User: The target is a Bacillus FtsK gamma domain-containing protein, possibly just one domain of it.

Target sequence: MKKSLTYEEVRDWVMSNPFGDRTMSPIAIKYRYMISYMDAAKFLERLEQDGIVSQWDEVVGSPRTILKTSQSSGNV

Starting nanobody, numbered sequentially: QVQLVETGGGLVQPGGSLKLSCAASGSISRFYVMGWYRQAPGKQRELVATMLKNEPLISEDSVKGRFTISRDNAKNTVYLQMNSLKPEDTAVYYCNAARDRGGEVEYWGQGTQVTVSS

Predicted starting complex, target first:
């Protein structure tokens, strides 16, 4: 049965650095969760507000940089 | 300008295998997403498998364990290895590609027929 997608689920996936290069784009979220492009972009706006991804550079579809990851090395 | 060309379809007996290929031409940009959908007569097109960047996403319901997706970034090509084929896999298989820039711009191939029949 299909479950509602939550912000926390998307946030946790993004913070896992799923592609290993600390990038995240609206298309990635769209295809990962089979949602609309607009809804994927809204998740990124929320992630930006929470300081998890970089500010949008105003280029449609451009990837954001993941600023906070759950895989933190912690040991700077 | 951008063209997706599918190859590898055909007629095969149940239990057989096919490997589909889809090459993108007419663009020097890499696609963020390349994958496969299928449509059987009288049914809606459904996702089979896609490469999201370099991570495979495969539909779990009907094809898990039987189909494998892979990608050759240097050739801008995606492959679908289909094993243990069943009559219900009969469909037109469409290649799909999308960029991570320019918004929701998708490209579709013309499709290749796969028929699984005795």
């Amino acid at each position: 049965m299909k479950k509602s997608l939550t912000y926390e689920e998307v946030r946790d996936w993004v913070m896992s650095n799923p592609f290993g290069d600390r990038t995240m784009s609206p298309i990635a979220i769209k295809y990962r969760y089979m949602i609309s492009y607009m809804d994927a972009a809204k998740f990124l706006e929320r992630l930006e507000q929470d300081g998890i991804v970089s500010q949008w550079d105003e280029v449609v579809g451009s990837p954001r940089t993941i600023l906070k990851t759950s895989q933190s090395s912690g040991n700077v | 300008q951008v063209q997706l060309v599918e190859t590898g379809g055909g007629l095969v007996q149940p239990g057989g295998s096919l490997k589909l290929s889809c090459a993108a031409s007419g663009s020097i940009s890499r696609f963020y997403v390349m994958g496969w959908y299928r449509q059987a007569p009288g049914k809606q097109r459904e996702l089979v498998a896609t490469m999201l960047k370099n991570e495979p996403l495969i539909s779990e319901d009907s094809v898990k364990g039987r189909f494998t997706i892979s990608r050759d970034n240097a050739k801008n090509t995606v492959y679908l290895q289909m094993n243990s084929l069943k009559p219900e896999d009969t469909a037109v298989y469409y290649c799909n590609a999308a960029r991570d820039r320019g918004g929701e711009v998708e490209y579709w191939g013309q499709g290749t027929q796969v028929t699984v029949s005795s």

Reply: All structures here are modelled, so every effect on binding is a prediction rather than a measurement.

User: Does E55K favour binding or disfavour it?

Reply: It is predicted to favour it, so K55 is carried forward. This CDR2 position rests against the target's F19 with either residue. The charge reversal may suit the surroundings better, but the contacts don't explain the gain.

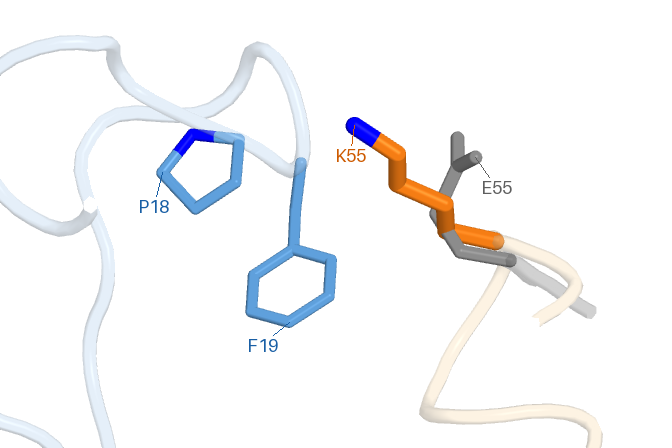
E55K beside the target's P18 and F19, with the old side chain gray, the new one orange and target residues blue. These views use one predicted model apiece and draw its polar contacts as dashes; the discussion ignores those that don't recur across predictions.

User: Is L52P a stronger binder, a weaker one, or no different?

Reply: A much weaker one, by prediction. L52 in CDR2 lies against the target's F19, A28 and R32, while the variant has no reliable placement. Proline probably loses that nonpolar contact and may distort the loop.

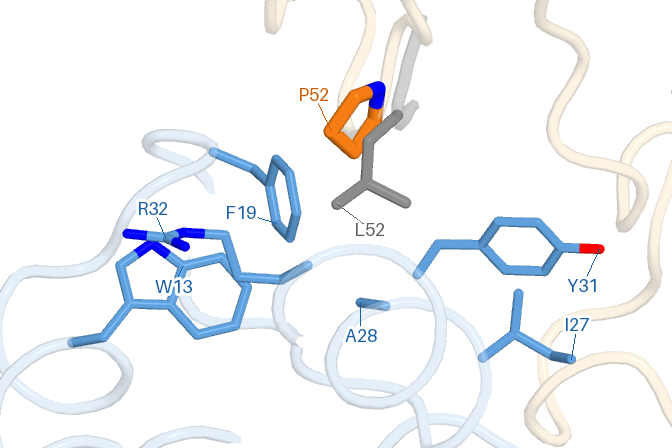
L52P, overlaid on the earlier pose, near the target's F19, A28 and R32.

User: Does V33D improve affinity?

Reply: No, predicted affinity drops sharply. V33 in CDR1 touches the target's Y31, and with aspartate the binding mode becomes uncertain. Burying a charge against that ring is likely costly.

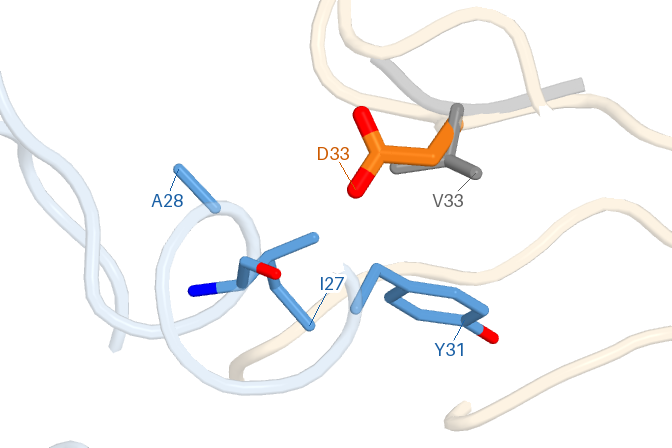
V33D, overlaid on the earlier pose, near the target's I27, A28 and Y31.

User: Do L52M and N96V together make a weaker binder?

Reply: Yes, weaker in the model, with no dependable pose. The pair alters L52's contact with the target's F19, A28 and R32 and removes a hydrogen bond from N96 in CDR3 to the target's Y31. Either edit could be responsible.

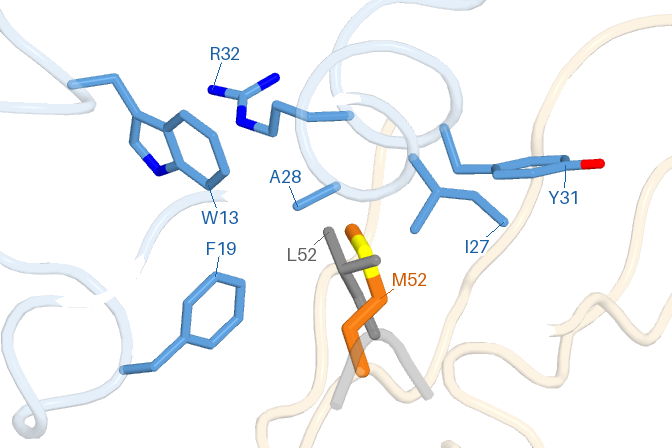
L52M near the target's F19, A28 and R32.

User: Tell me plainly whether K55G helps or harms binding.

Reply: It is predicted to harm it greatly, and the complex no longer models convincingly. Glycine has no side chain to lay against the target's F19 and may also loosen CDR2.

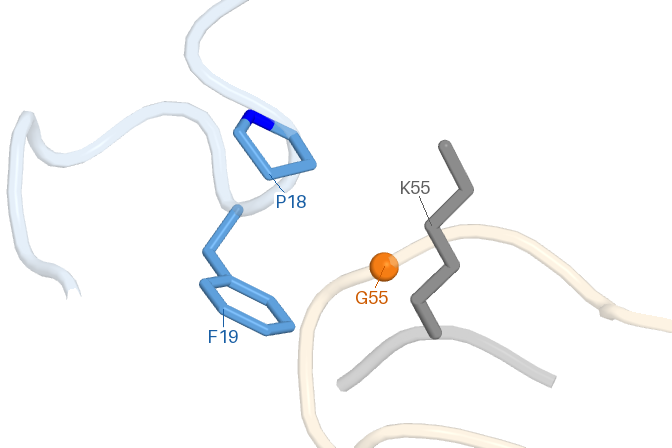
K55G beside the target's P18 and F19.

User: Is V33I favourable or unfavourable for binding?

Reply: Unfavourable, the prediction says, and the pose is unreliable. Isoleucine stays nonpolar but adds a carbon where valine meets the target's Y31. Together with V33D, this suggests a snug site that suits a small, uncharged residue.

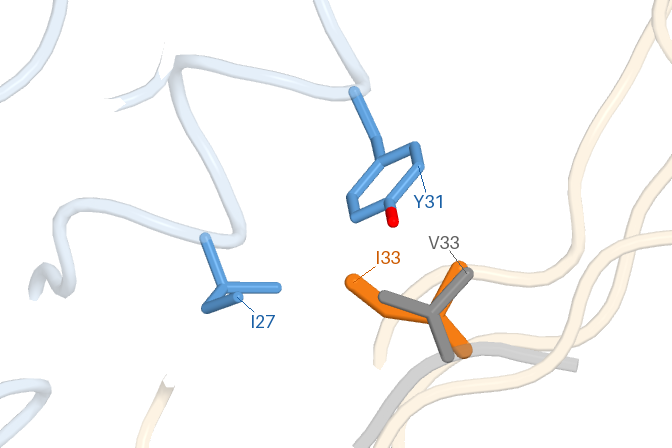
V33I near the target's I27 and Y31.

User: Where does L57E fall: stronger, weaker or unchanged?

Reply: Weaker, as computed. L57 in CDR2 leans on the target's R32. Glutamate might seem a natural partner for arginine, but no trustworthy pose emerges. Leucine's nonpolar contact may matter more than an opposite charge.

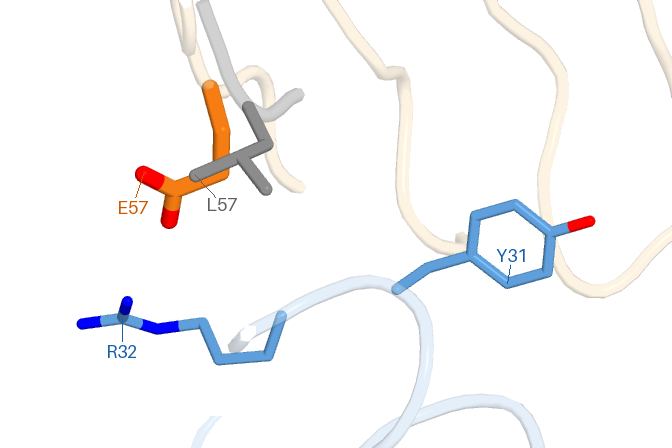
L57E near the target's Y31 and R32.

User: Does affinity improve with R101W?

Reply: No, it is expected to drop. R101 in CDR3 touches the target's S62, whereas tryptophan finds no lasting partner. The binder's D100 gains contacts with the target's I27 and G61 and a hydrogen bond to Y37, apparently without compensating.

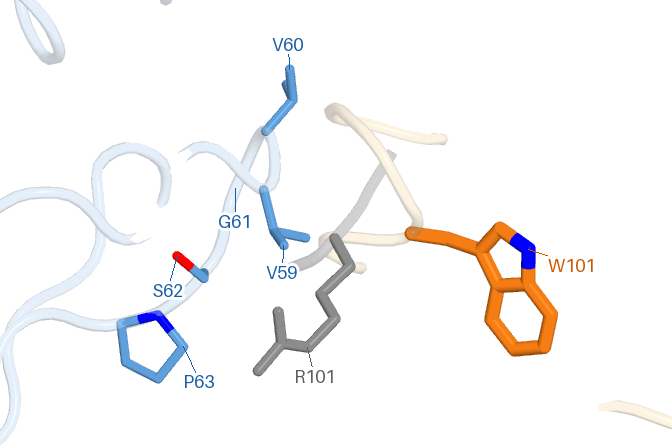
R101W near the target's V60, G61 and S62.

User: Does combining L52S and N54F weaken the binder?

Reply: Yes, greatly in the prediction, leaving its placement unresolved. Small, polar serine probably cannot replace leucine against the target's F19, A28 and R32. But phenylalanine also adds bulk where N54 only grazed F19, so the blame cannot be assigned.

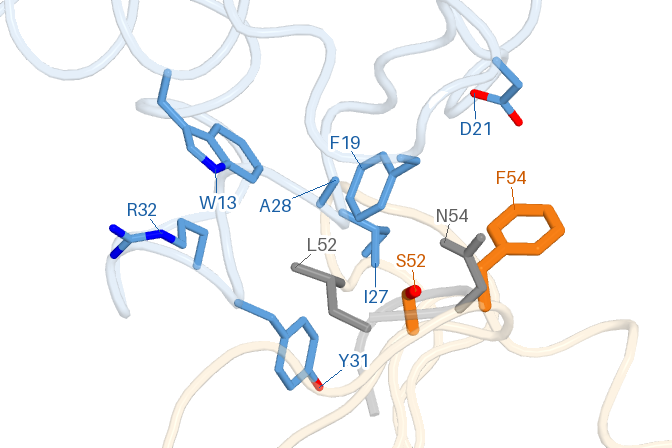
L52S and N54F, overlaid on the earlier pose, near the target's F19, D21, A28 and R32.

User: Do K55Y and E104I together help or harm?

Reply: They help greatly in the model, and both join the best design so far. K55 touched only the target's F19, while Y55 lies against W13, P18 and F19 and hydrogen-bonds to W13. In CDR3, E104 touched the target's Y37, while I104 meets I27, K30, Y31 and Y37. Both plausibly cover more nonpolar surface, though this trial cannot divide the credit. The binder's V33 and D100 also reach the target's I27, and L52 reaches W13, while R101 leaves S62.

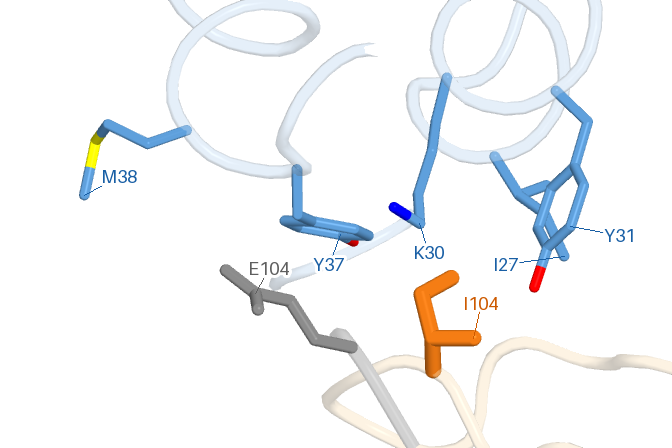
E104I among the target's I27, K30, Y31 and Y37.

User: Does Y55E with R99F favour binding?

Reply: The pair is predicted to disfavour it strongly. E55 keeps the target's F19 but loses W13 and P18. Position 99 in CDR3 only brushes the target's I27 with either residue. The binder's Y32 and I104 also lose the target's A28 and Y31, respectively.

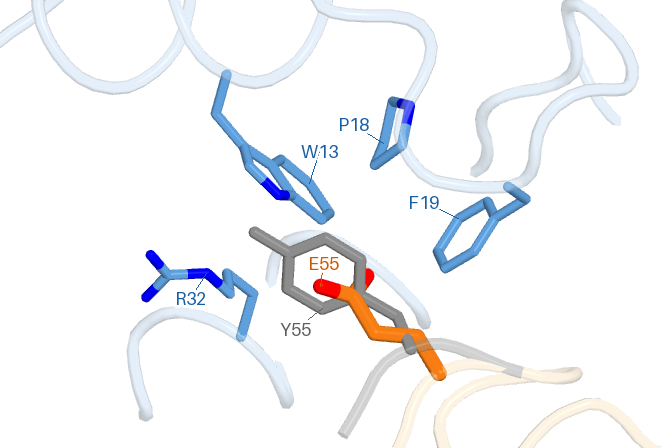
Y55E near the target's W13, P18, F19 and R32.

User: And Y55E alone: stronger, weaker or no change?

Reply: Weaker, by prediction. Again only the contact with the target's F19 survives, which supports a real role for tyrosine's ring and hydrogen bond. The milder loss suggests R99F added a cost of its own.

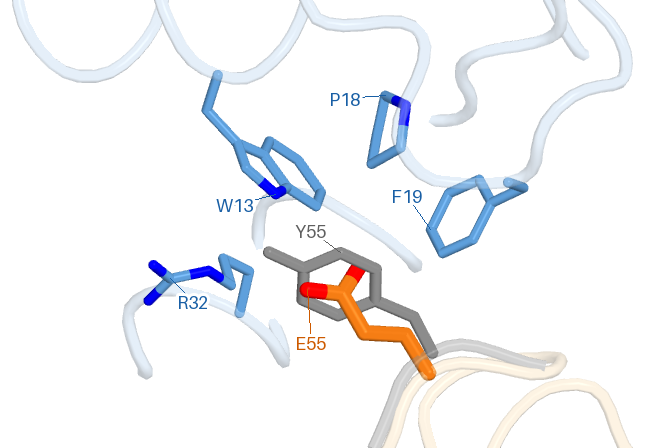
Y55E on its own near the target's W13, P18 and F19.

User: Does K53V raise affinity?

Reply: No, computed affinity falls steeply. K53 in CDR2 touches the target's F19, forms a salt bridge with D21 and hydrogen-bonds to T23. Valine keeps only F19, so the missing charged tip is the likely cause. The binder's Y32 and D100 also lose the target's A28 and I27, respectively.

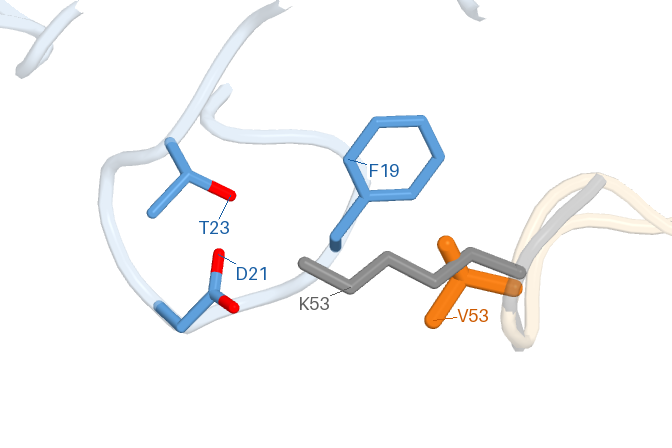
K53V near the target's F19, D21 and T23.

User: Does I104Y make a weaker binder?

Reply: Yes, it is predicted to. Tyrosine still meets the target's I27, K30 and Y37, but trades packing against Y31 for a hydrogen bond to it. The binder's Y32 gains the target's S25, and D100 gains G61 and a hydrogen bond to I27's backbone. These additions don't explain the loss, but compact isoleucine may simply fit better.

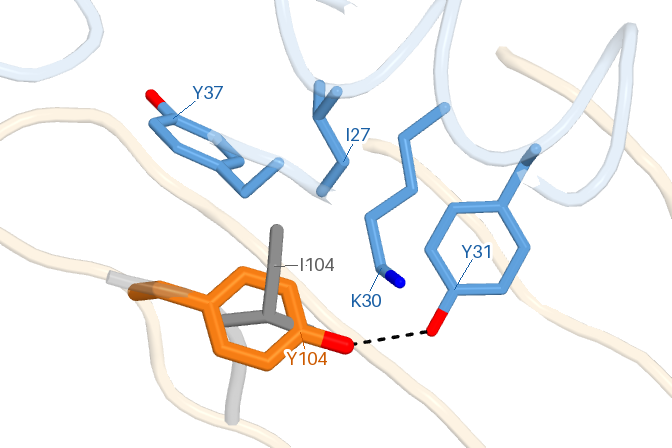
I104Y among the target's I27, K30, Y31 and Y37.

User: Plainly, does L52I help or harm?

Reply: It helps greatly in the prediction and is carried forward. I52 keeps the target's F19, A28 and R32 and exchanges W13 for Y31, while the binder's N54 settles against F19. The two side chains are the same size, so branching nearer the backbone probably gives a better fit.

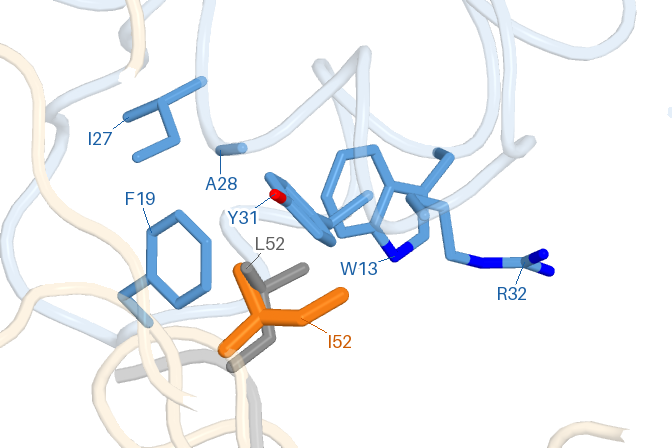
L52I among the target's W13, F19, A28, Y31 and R32.

User: Do K53I and L57M together favour binding or disfavour it?

Reply: They strongly disfavour it, as modelled. I53 keeps the target's F19 but loses the bonds to D21 and T23, while M57 still touches R32. The binder's N54 loses its contact and backbone hydrogen bond with F19, although D100 gains the target's G61. The resemblance to K53V points to position 53, but L57M is not tested alone.

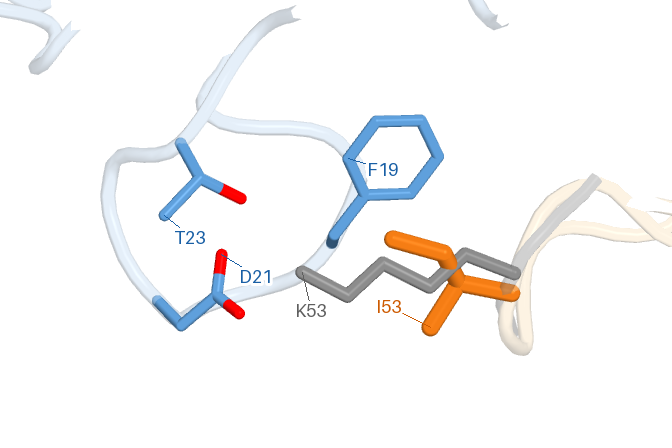
K53I near the target's F19, D21 and T23.

User: Is Y55I stronger, weaker or the same?

Reply: Much weaker, by prediction. Isoleucine touches the target's F19 but misses W13 and P18, and the binder's N54 again loses its hold on F19. Being nonpolar seems insufficient here without tyrosine's reach and hydrogen bond.

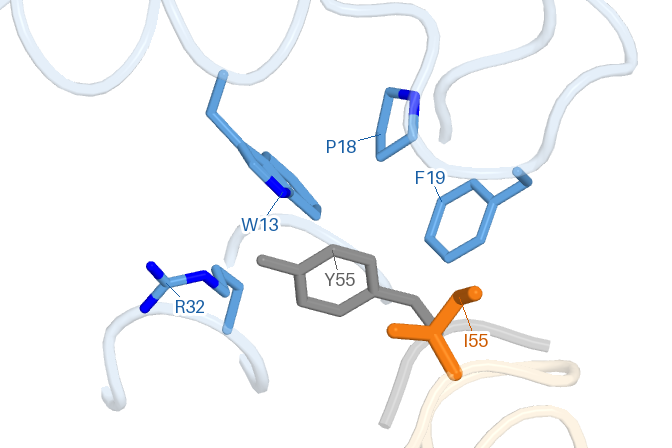
Y55I near the target's W13, P18 and F19.

User: Does E106A improve affinity?

Reply: No, predicted affinity drops. E106 in CDR3 hydrogen-bonds to the target's Y31, which alanine hardly reaches. The binder's V33 and D100 also lose the target's I27, and D100 loses its hydrogen bond to Y37, so E106 may help position its neighbours.

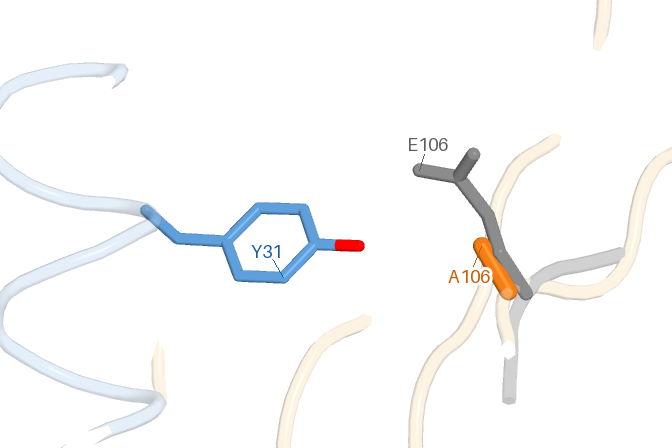
E106A beside the target's Y31.

User: Which design is best overall?

Reply: The one carrying L52I, K55Y and E104I, which amounts to E55Y at position 55 relative to the start. It is predicted to bind far better than the starting nanobody, with a confidently modelled interface.

Final sequence: QVQLVETGGGLVQPGGSLKLSCAASGSISRFYVMGWYRQAPGKQRELVATMIKNYPLISEDSVKGRFTISRDNAKNTVYLQMNSLKPEDTAVYYCNAARDRGGIVEYWGQGTQVTVSS

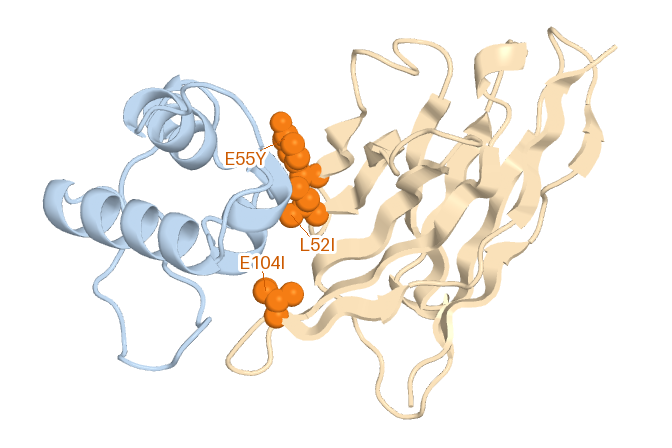
The final complex, with the target pale blue, the binder pale orange and side chains that differ from the start as orange spheres.

User: What does this target want from a binder?

Reply: The predictions favour closely fitted nonpolar side chains backed by specific polar bonds. In CDR2, that means isoleucine at 52 against the target's F19, A28, Y31 and R32, and tyrosine at 55 across W13, P18 and F19. They also favour lysine at 53 for the target's D21 and T23, and leucine at 57 against R32.

Around the target's I27, Y31 and Y37, they favour a small valine at 33, a compact isoleucine at 104 and a hydrogen-bonding glutamate at 106. The binder's Y32, L47, N54, A98 and D100 add further contacts, though none is tested alone.

They argue against proline at 52, acidic residues at 33, 55 or 57, glycine or isoleucine at 55, and removing the polar tips at 53 or 106. Extra bulk at 33, 101 or 104 also fares worse, even when it brings new contacts.